# Nanobody designs against the sulfur carrier protein ThiS

The starting design is a 122-residue nanobody modelled against ThiS from Pseudomonadota, with all three CDRs and part of its framework at the interface. The structures are computed, so every effect on binding is a prediction.

Target: MPKTEGGGNKLKTENTINIEINTTPFQVAKQSTVESALTEFNAKPPYAVLLNEQFLPNSLYPRTRLTEGDKLEVISAIQGG

Starting design: QVQLQESGGGLVQAGGSLRLSCAASGNTSGILLSGWYRQAPGKEREFVASITWYGRTKYADSVKGRFTISRDNAKNTVYLQMNSLKPEDTAVYYCAVLRLEDPEAGDFQQYWGQGTQVTVSS

This is the structural model for those sequences.
Amino acid sequence: MPKTEGGGNKLKTENTINIEINTTPFQVAKQSTVESALTEFNAKPPYAVLLNEQFLPNSLYPRTRLTEGDKLEVISAIQGG
Amino acid sequence: QVQLQESGGGLVQAGGSLRLSCAASGNTSGILLSGWYRQAPGKEREFVASITWYGRTKYADSVKGRFTISRDNAKNTVYLQMNSLKPEDTAVYYCAVLRLEDPEAGDFQQYWGQGTQVTVSS
């Protein structure tokens, strides 16, 4: 009784990475950019981003890829945000 | 432009204490984050501590419980109190701030001080 595994979906751990955003665990697709992660986090401008404790200018968000264990910190310019 | 001036570095024996100061001048409105980084010879610059404009602090694991960051807004000055110093803390310590340059574009700029040497002898 083999089930047909046609088109097997491999969206599990081998296609994702684990990161943190503001100390909260996040799982994103492999090769995700900082820009896409900020969209998933629903970050509300204006904010600054640190990647692994180093400032990341916003011009680099679309081309900066995340890797396993990366830590993003989103610092809001608006208190309470 | 923001200018940053560190002070308070020096030579101290292991177990001792130092207090670093970082005085900001120029256009200091809009600073969101102030922090300390350090660089030992032959190593990359590493994060030590930071404080946000709303007072949240963060520390590298290697300094937690020994170092305390604080701020005096009236003097535009950030401090790093360093207790229980170890030879591994020997480095040039740099102050850095992150300032919102253009609120509409969300543009930020990082400014750095020139560094102050801390040497911890065993």

Numbering is sequential along each chain, with no antibody scheme. In CDR1, Leu32 and Leu33 cover the target's Leu50, Ile75 and Ala77. In CDR2, Trp53 and Tyr54 lie along the target's C-terminal tail, and Lys58 forms salt bridges with its Glu53 and Glu73. CDR3 sets Leu98, Phe108 and Gln110 around the target's Phe55. Framework residues Tyr37 and Phe47 meet the target's Glu53.

1. L32I ranks higher than the starting design. In CDR1, leucine touches the target's Ala77, while isoleucine reaches Ile75 as well, and the binder's Phe108 gains contact with Ala77. The β-branched side chain probably fits this hydrophobic patch more closely. The substitution is carried forward.

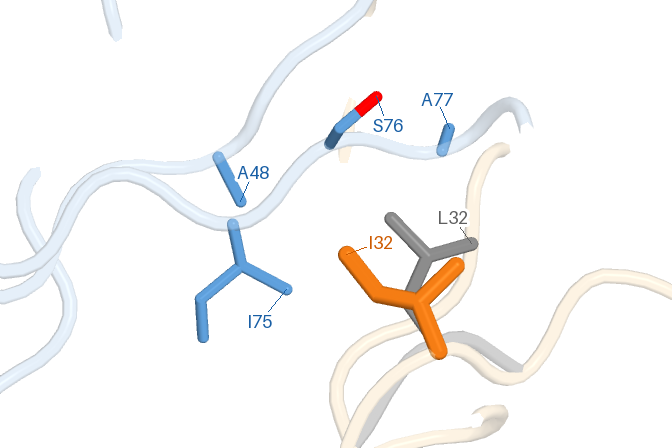
L32I beside target Ile75 and Ala77, with the old side chain gray, the new one orange and target residues blue. These views use one predicted model apiece and draw its polar contacts as dashes; some don't hold up in repeat predictions, and the text doesn't count them.

2. D107L leaves predicted affinity about the same. Aspartate and leucine both only graze the target's Asn58, so the charge at this CDR3 position appears to matter little. It is not kept.

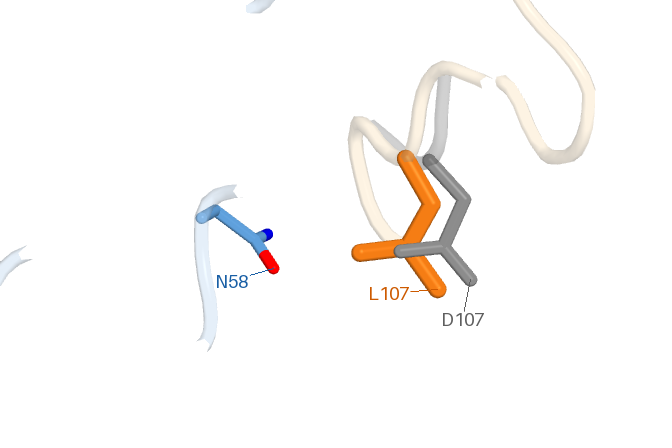
D107L with target Asn58.

3. With K58Y, computed binding goes down sharply. Tyrosine rests against the target's Glu73 and hydrogen-bonds to it, but lysine's salt bridges to Glu53 and Glu73 are gone. The binder's Trp53 and Gln110 also lose contacts. A neutral ring seems a poor replacement for a positive charge between these carboxylates, even with a new hydrogen bond from the binder's Arg56 to target Thr23.

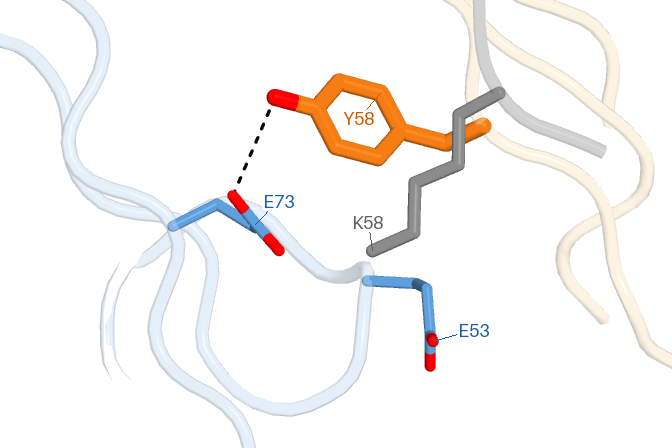
K58Y with target Glu53 and Glu73.

4. R56P ranks level with the best design so far and is not kept. Neither residue makes lasting contact with the target from this CDR2 position. The binder's Trp53 slips off target Ala77 at no apparent cost.

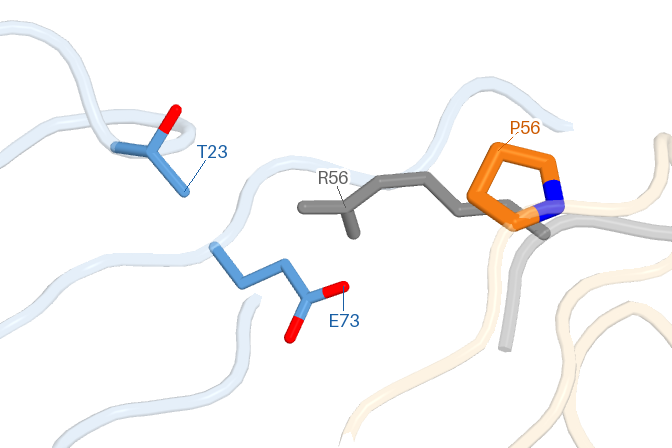
R56P with target Thr23 and Glu73.

5. F108Y ranks much lower. In CDR3, phenylalanine nestles among the target's Pro46, Tyr47, Ala48, Phe55 and Ala77. Tyrosine adds a hydrogen bond to the Tyr47 backbone but loses Pro46 and Ala77. Accommodating the hydroxyl may shift the ring within this largely nonpolar site.

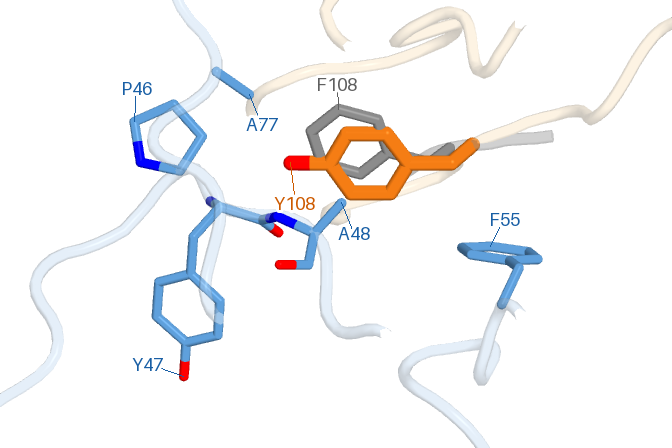
F108Y with target Pro46, Tyr47, Ala48, Phe55 and Ala77.

6. Predicted affinity holds steady with W53S. Tryptophan hydrogen-bonds to the backbone of the target's Ser76 and lies across Ala77, Ile78 and Gln79, whereas serine makes no lasting contact. Despite their extent, these tail contacts seem to contribute little. The best design so far is unchanged.

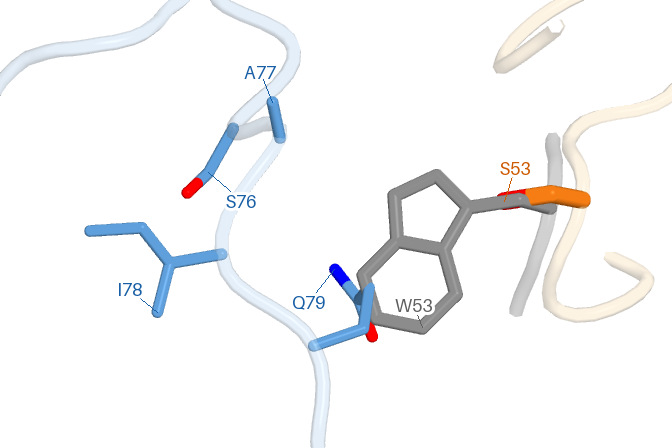
W53S with target Ser76, Ala77, Ile78 and Gln79.

7. I32L+W53S+Y54N+F108H ranks far lower. The model cannot place this nanobody reliably, so its new contacts are unknown. The design gives up the favorable Ile32 and puts a polar ring in Phe108's hydrophobic site. Either could contribute, but the effects cannot be separated.

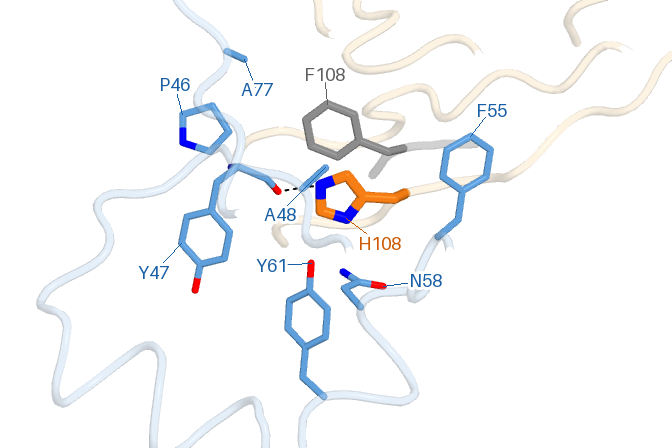
F108H with target Pro46, Tyr47, Ala48, Phe55 and Ala77.

8. Computed binding goes up with G106N. Glycine in CDR3 only brushes the target's Pro46 and Asn58. Asparagine hydrogen-bonds to the backbone of target Tyr47, while its own backbone bonds to Asn58. A short polar side chain plausibly helps fasten the loop here. This becomes the best design so far.

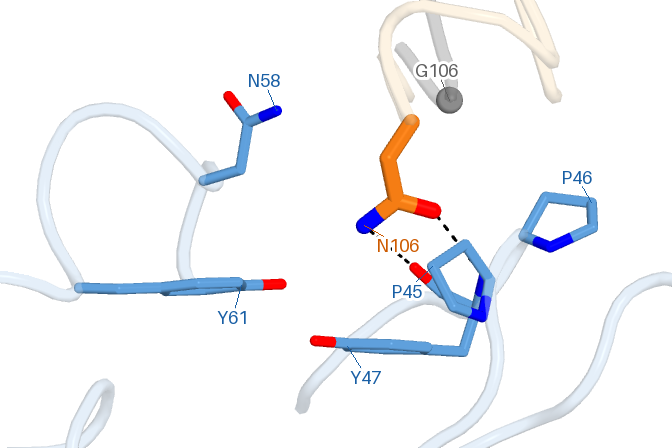
G106N with target Pro46, Tyr47 and Asn58.

9. Predicted affinity is much lower for I32K+Y54N+L98Q+F108Y, and no dependable binding geometry emerges. Ile32, Leu98 and Phe108 all face hydrophobic target residues, including Ile75 and Phe55. Adding charge or polarity at all three probably undermines that packing, though no single substitution can be blamed.

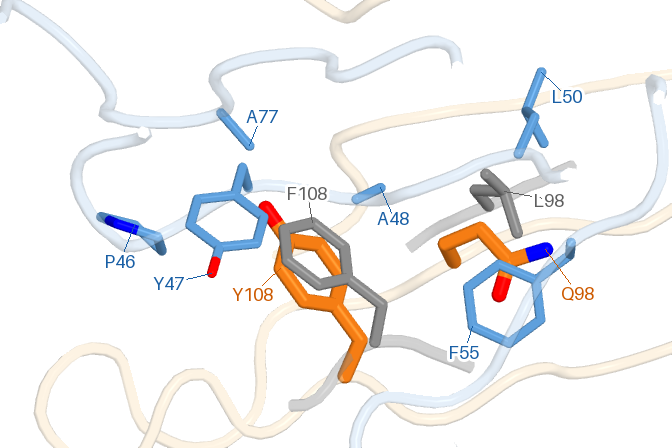
F108Y and L98Q with target Ala48, Leu50 and Phe55.

10. Y54G makes no real difference to the ranking and is not kept. By now this CDR2 tyrosine only skims the target's Ile75 and Ser76, and glycine is just as loosely near Gly80 and Gly81. The binder's Trp53 loses its hydrogen bond to target Ser76, again suggesting that the tail offers little.

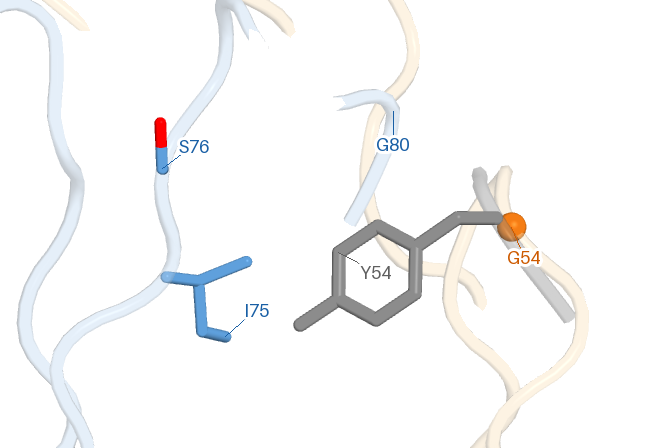
Y54G with target Ile75, Ser76 and Gly80.

11. L100F lowers computed binding. Leucine in CDR3 leans against the target's Pro46, whereas phenylalanine finds no stable contact. The larger, flat side chain may be unable to settle into the same space.

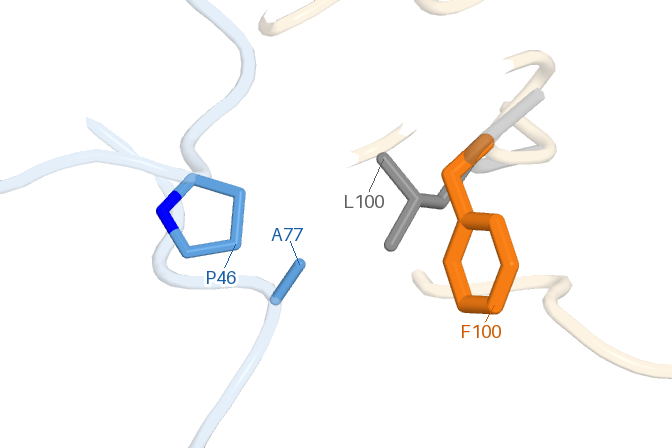
L100F with target Pro46 and Ala77.

12. For Q109Y, predicted affinity is essentially unchanged. Both side chains stay at the fringe of the target's Phe55, so an aromatic ring at this CDR3 position finds nothing more to grip. It is not kept.

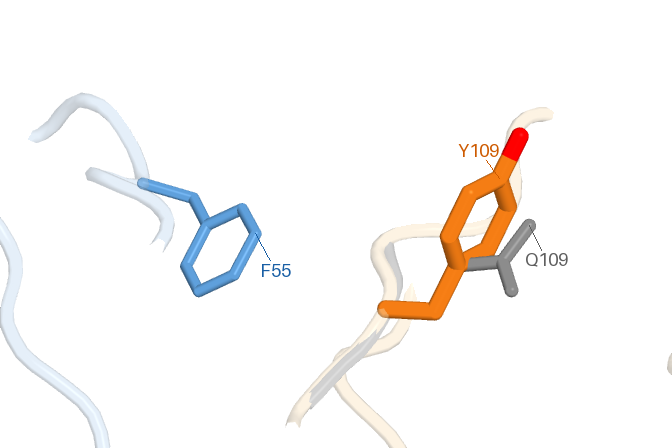
Q109Y with target Phe55.

13. T52V+Y54S+K58N+L98Y ranks far below the best design so far. Val52 gains packing against the target's Ile75, and Tyr98 adds contact with Leu50 and a hydrogen bond to the Phe55 backbone. However, asparagine at binder position 58 forms no salt bridges, and Phe108 leaves target Pro46. The lost charge is a likely contributor, as in design 3, but is not isolated here.

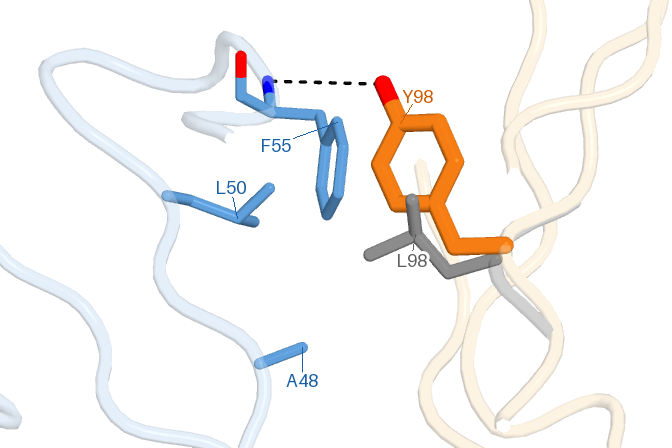
L98Y with target Ala48, Leu50 and Phe55.

14. Computed binding goes down steeply with L33F+K58S+N106V+Q110T. Phe33 keeps leucine's contacts with target Leu50 and Ile75. Ser58 gives up the salt bridges, Val106 trades its hydrogen bonds for contact with target Pro46, and Thr110 draws back from Phe55. The binder's Leu100, Ala105 and Phe108 also lose contacts. The damage may well be shared between CDR2 and CDR3.

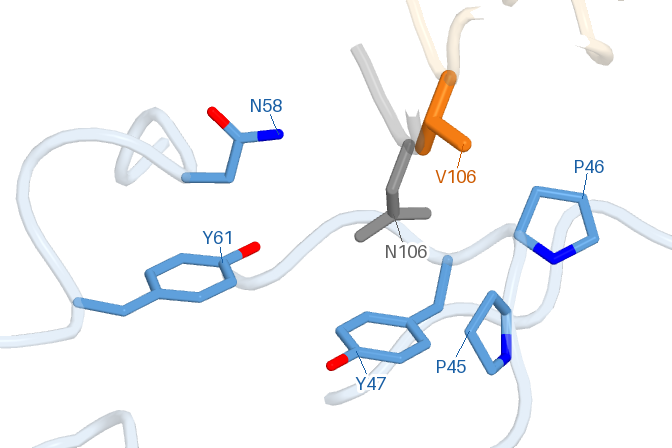
N106V with target Pro46, Tyr47 and Asn58.

15. F108H, on its own, ranks lower. Histidine stays against the target's Tyr47, Ala48 and Phe55 and hydrogen-bonds to the Tyr47 backbone, but no longer reaches Pro46 or Ala77. As with tyrosine, the polar bond apparently fails to repay the lost packing.

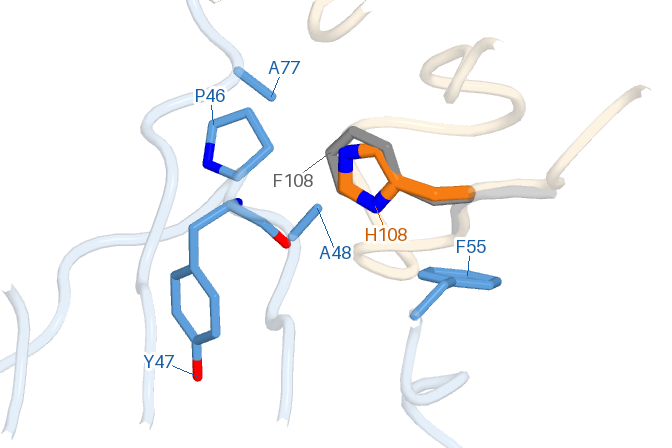
F108H with target Pro46, Tyr47, Ala48, Phe55 and Ala77.

16. Predicted affinity is lower when F108Y is tried again, now with Asn106 present, though the drop is smaller than in design 5. Tyrosine again bonds to the backbone of target Tyr47 and this time keeps Pro46. It still misses Ala77, a loss common to all the single substitutions at this position.

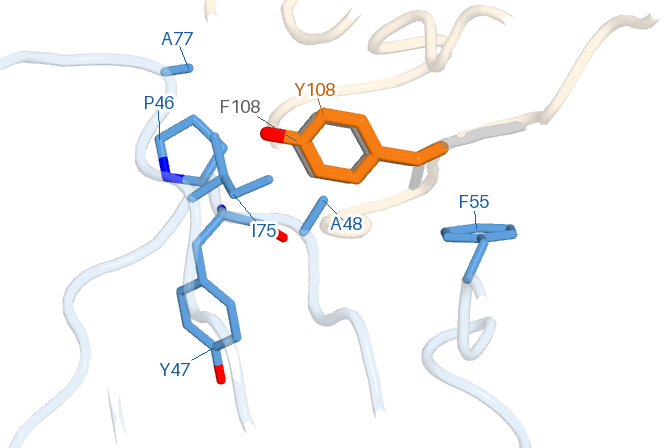
F108Y with target Pro46, Tyr47, Phe55, Ile75 and Ala77.

17. With N106M, computed binding goes down. Methionine spreads over the target's Pro45, Pro46 and Tyr47 and retains the backbone bond to Asn58. It cannot make asparagine's hydrogen bond to Tyr47, and the binder's Phe108 loses Pro46. That bond seems worth more here than added nonpolar surface.

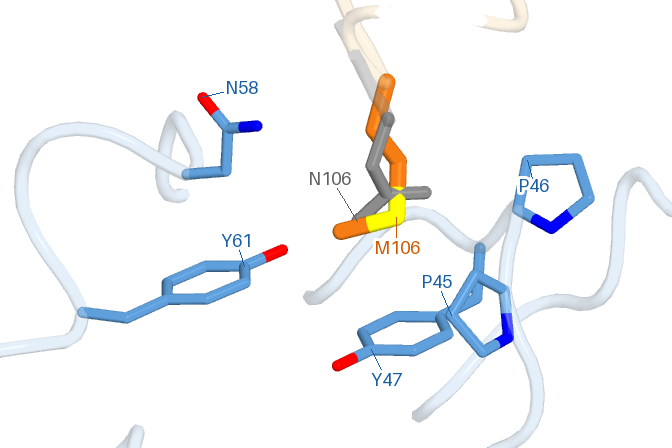
N106M with target Pro45, Pro46, Tyr47 and Asn58.

18. W53S+Y54G+L98I+Q109R ranks higher. Ser53 and Gly54 largely release the target's tail, Ile98 sits against its Phe55 as leucine did, and Arg109 remains peripheral. In this model the binder's Arg56 forms a salt bridge with target Glu73, while Lys58 pairs with Glu53. W53S and Y54G were each neutral alone, and the contacts at the substituted positions do not explain the gain. All four are carried forward.

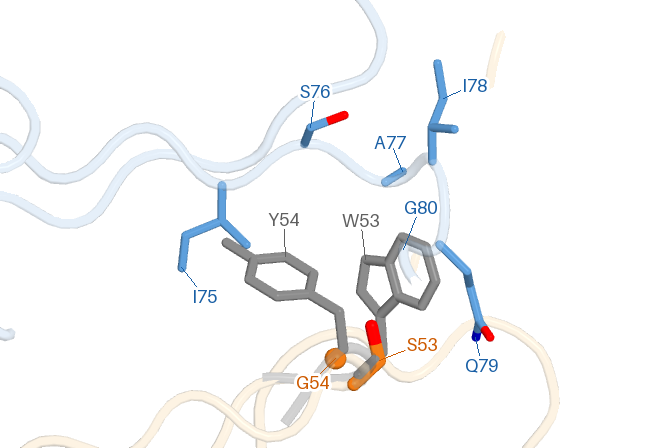
W53S and Y54G with target Ile75, Ser76, Ala77, Ile78 and Gln79.

19. Predicted affinity is lower for I32L+R56G+A105L+N106S. Leu32 touches the same target residues as isoleucine, and Leu105 and Ser106 preserve the hydrogen bonds to the target's Asn58 and Tyr47. The clearest loss is Arg56's salt bridge to target Glu73. That may explain the drop, although reversing L32I could also contribute.

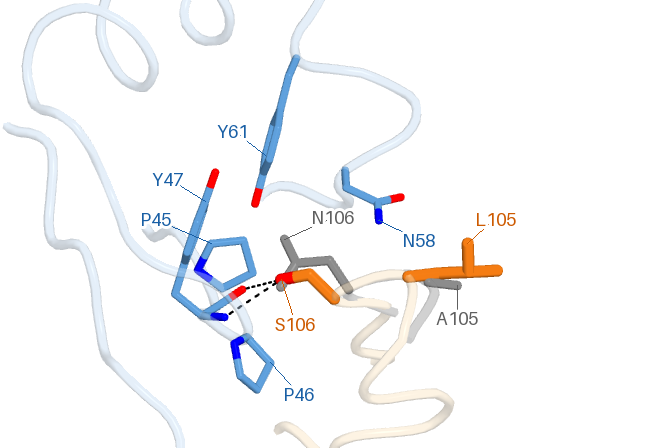
N106S and A105L with target Pro46, Tyr47 and Asn58.

Design 18 is the best overall. It carries L32I+W53S+Y54G+L98I+G106N+Q109R, ranks far higher than the starting design and has a confidently predicted interface.

Final design: QVQLQESGGGLVQAGGSLRLSCAASGNTSGIILSGWYRQAPGKEREFVASITSGGRTKYADSVKGRFTISRDNAKNTVYLQMNSLKPEDTAVYYCAVIRLEDPEANDFRQYWGQGTQVTVSS

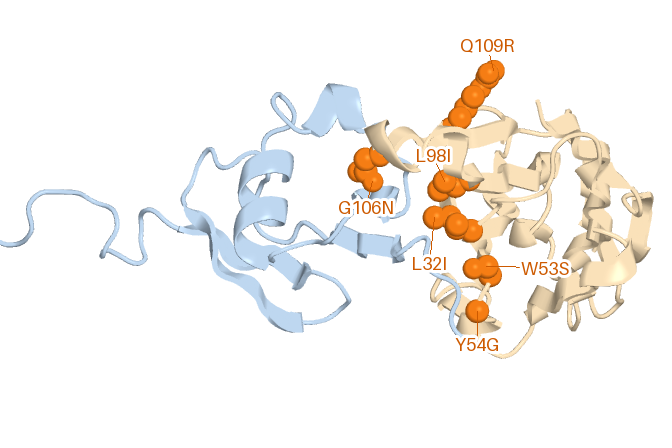
The final complex, with the target pale blue, the binder pale orange and side chains that differ from the start as orange spheres.

The predictions favor a hydrophobic center with well-placed polar contacts around it. The binder's Phe108 fills the site between the target's Pro46, Tyr47, Ala48, Phe55 and Ala77. Aliphatic side chains surround it: Ile32 and Leu33 toward target Ile75, Ile98 against Phe55, and Leu100 against Pro46. The target's Glu53 and Glu73 favor positive partners, supplied by Lys58 and, in the final design, Arg56. At binder position 106, a short polar side chain such as asparagine suits the backbone of target Tyr47, while the loop's own backbone holds target Asn58.

Binder positions 53 and 54 need no large aromatic residues, and 107 and 109 appear tolerant. The predictions argue against removing the charge at binder position 58, a polar ring at 108, phenylalanine at 100, and a hydrophobic replacement for Asn106.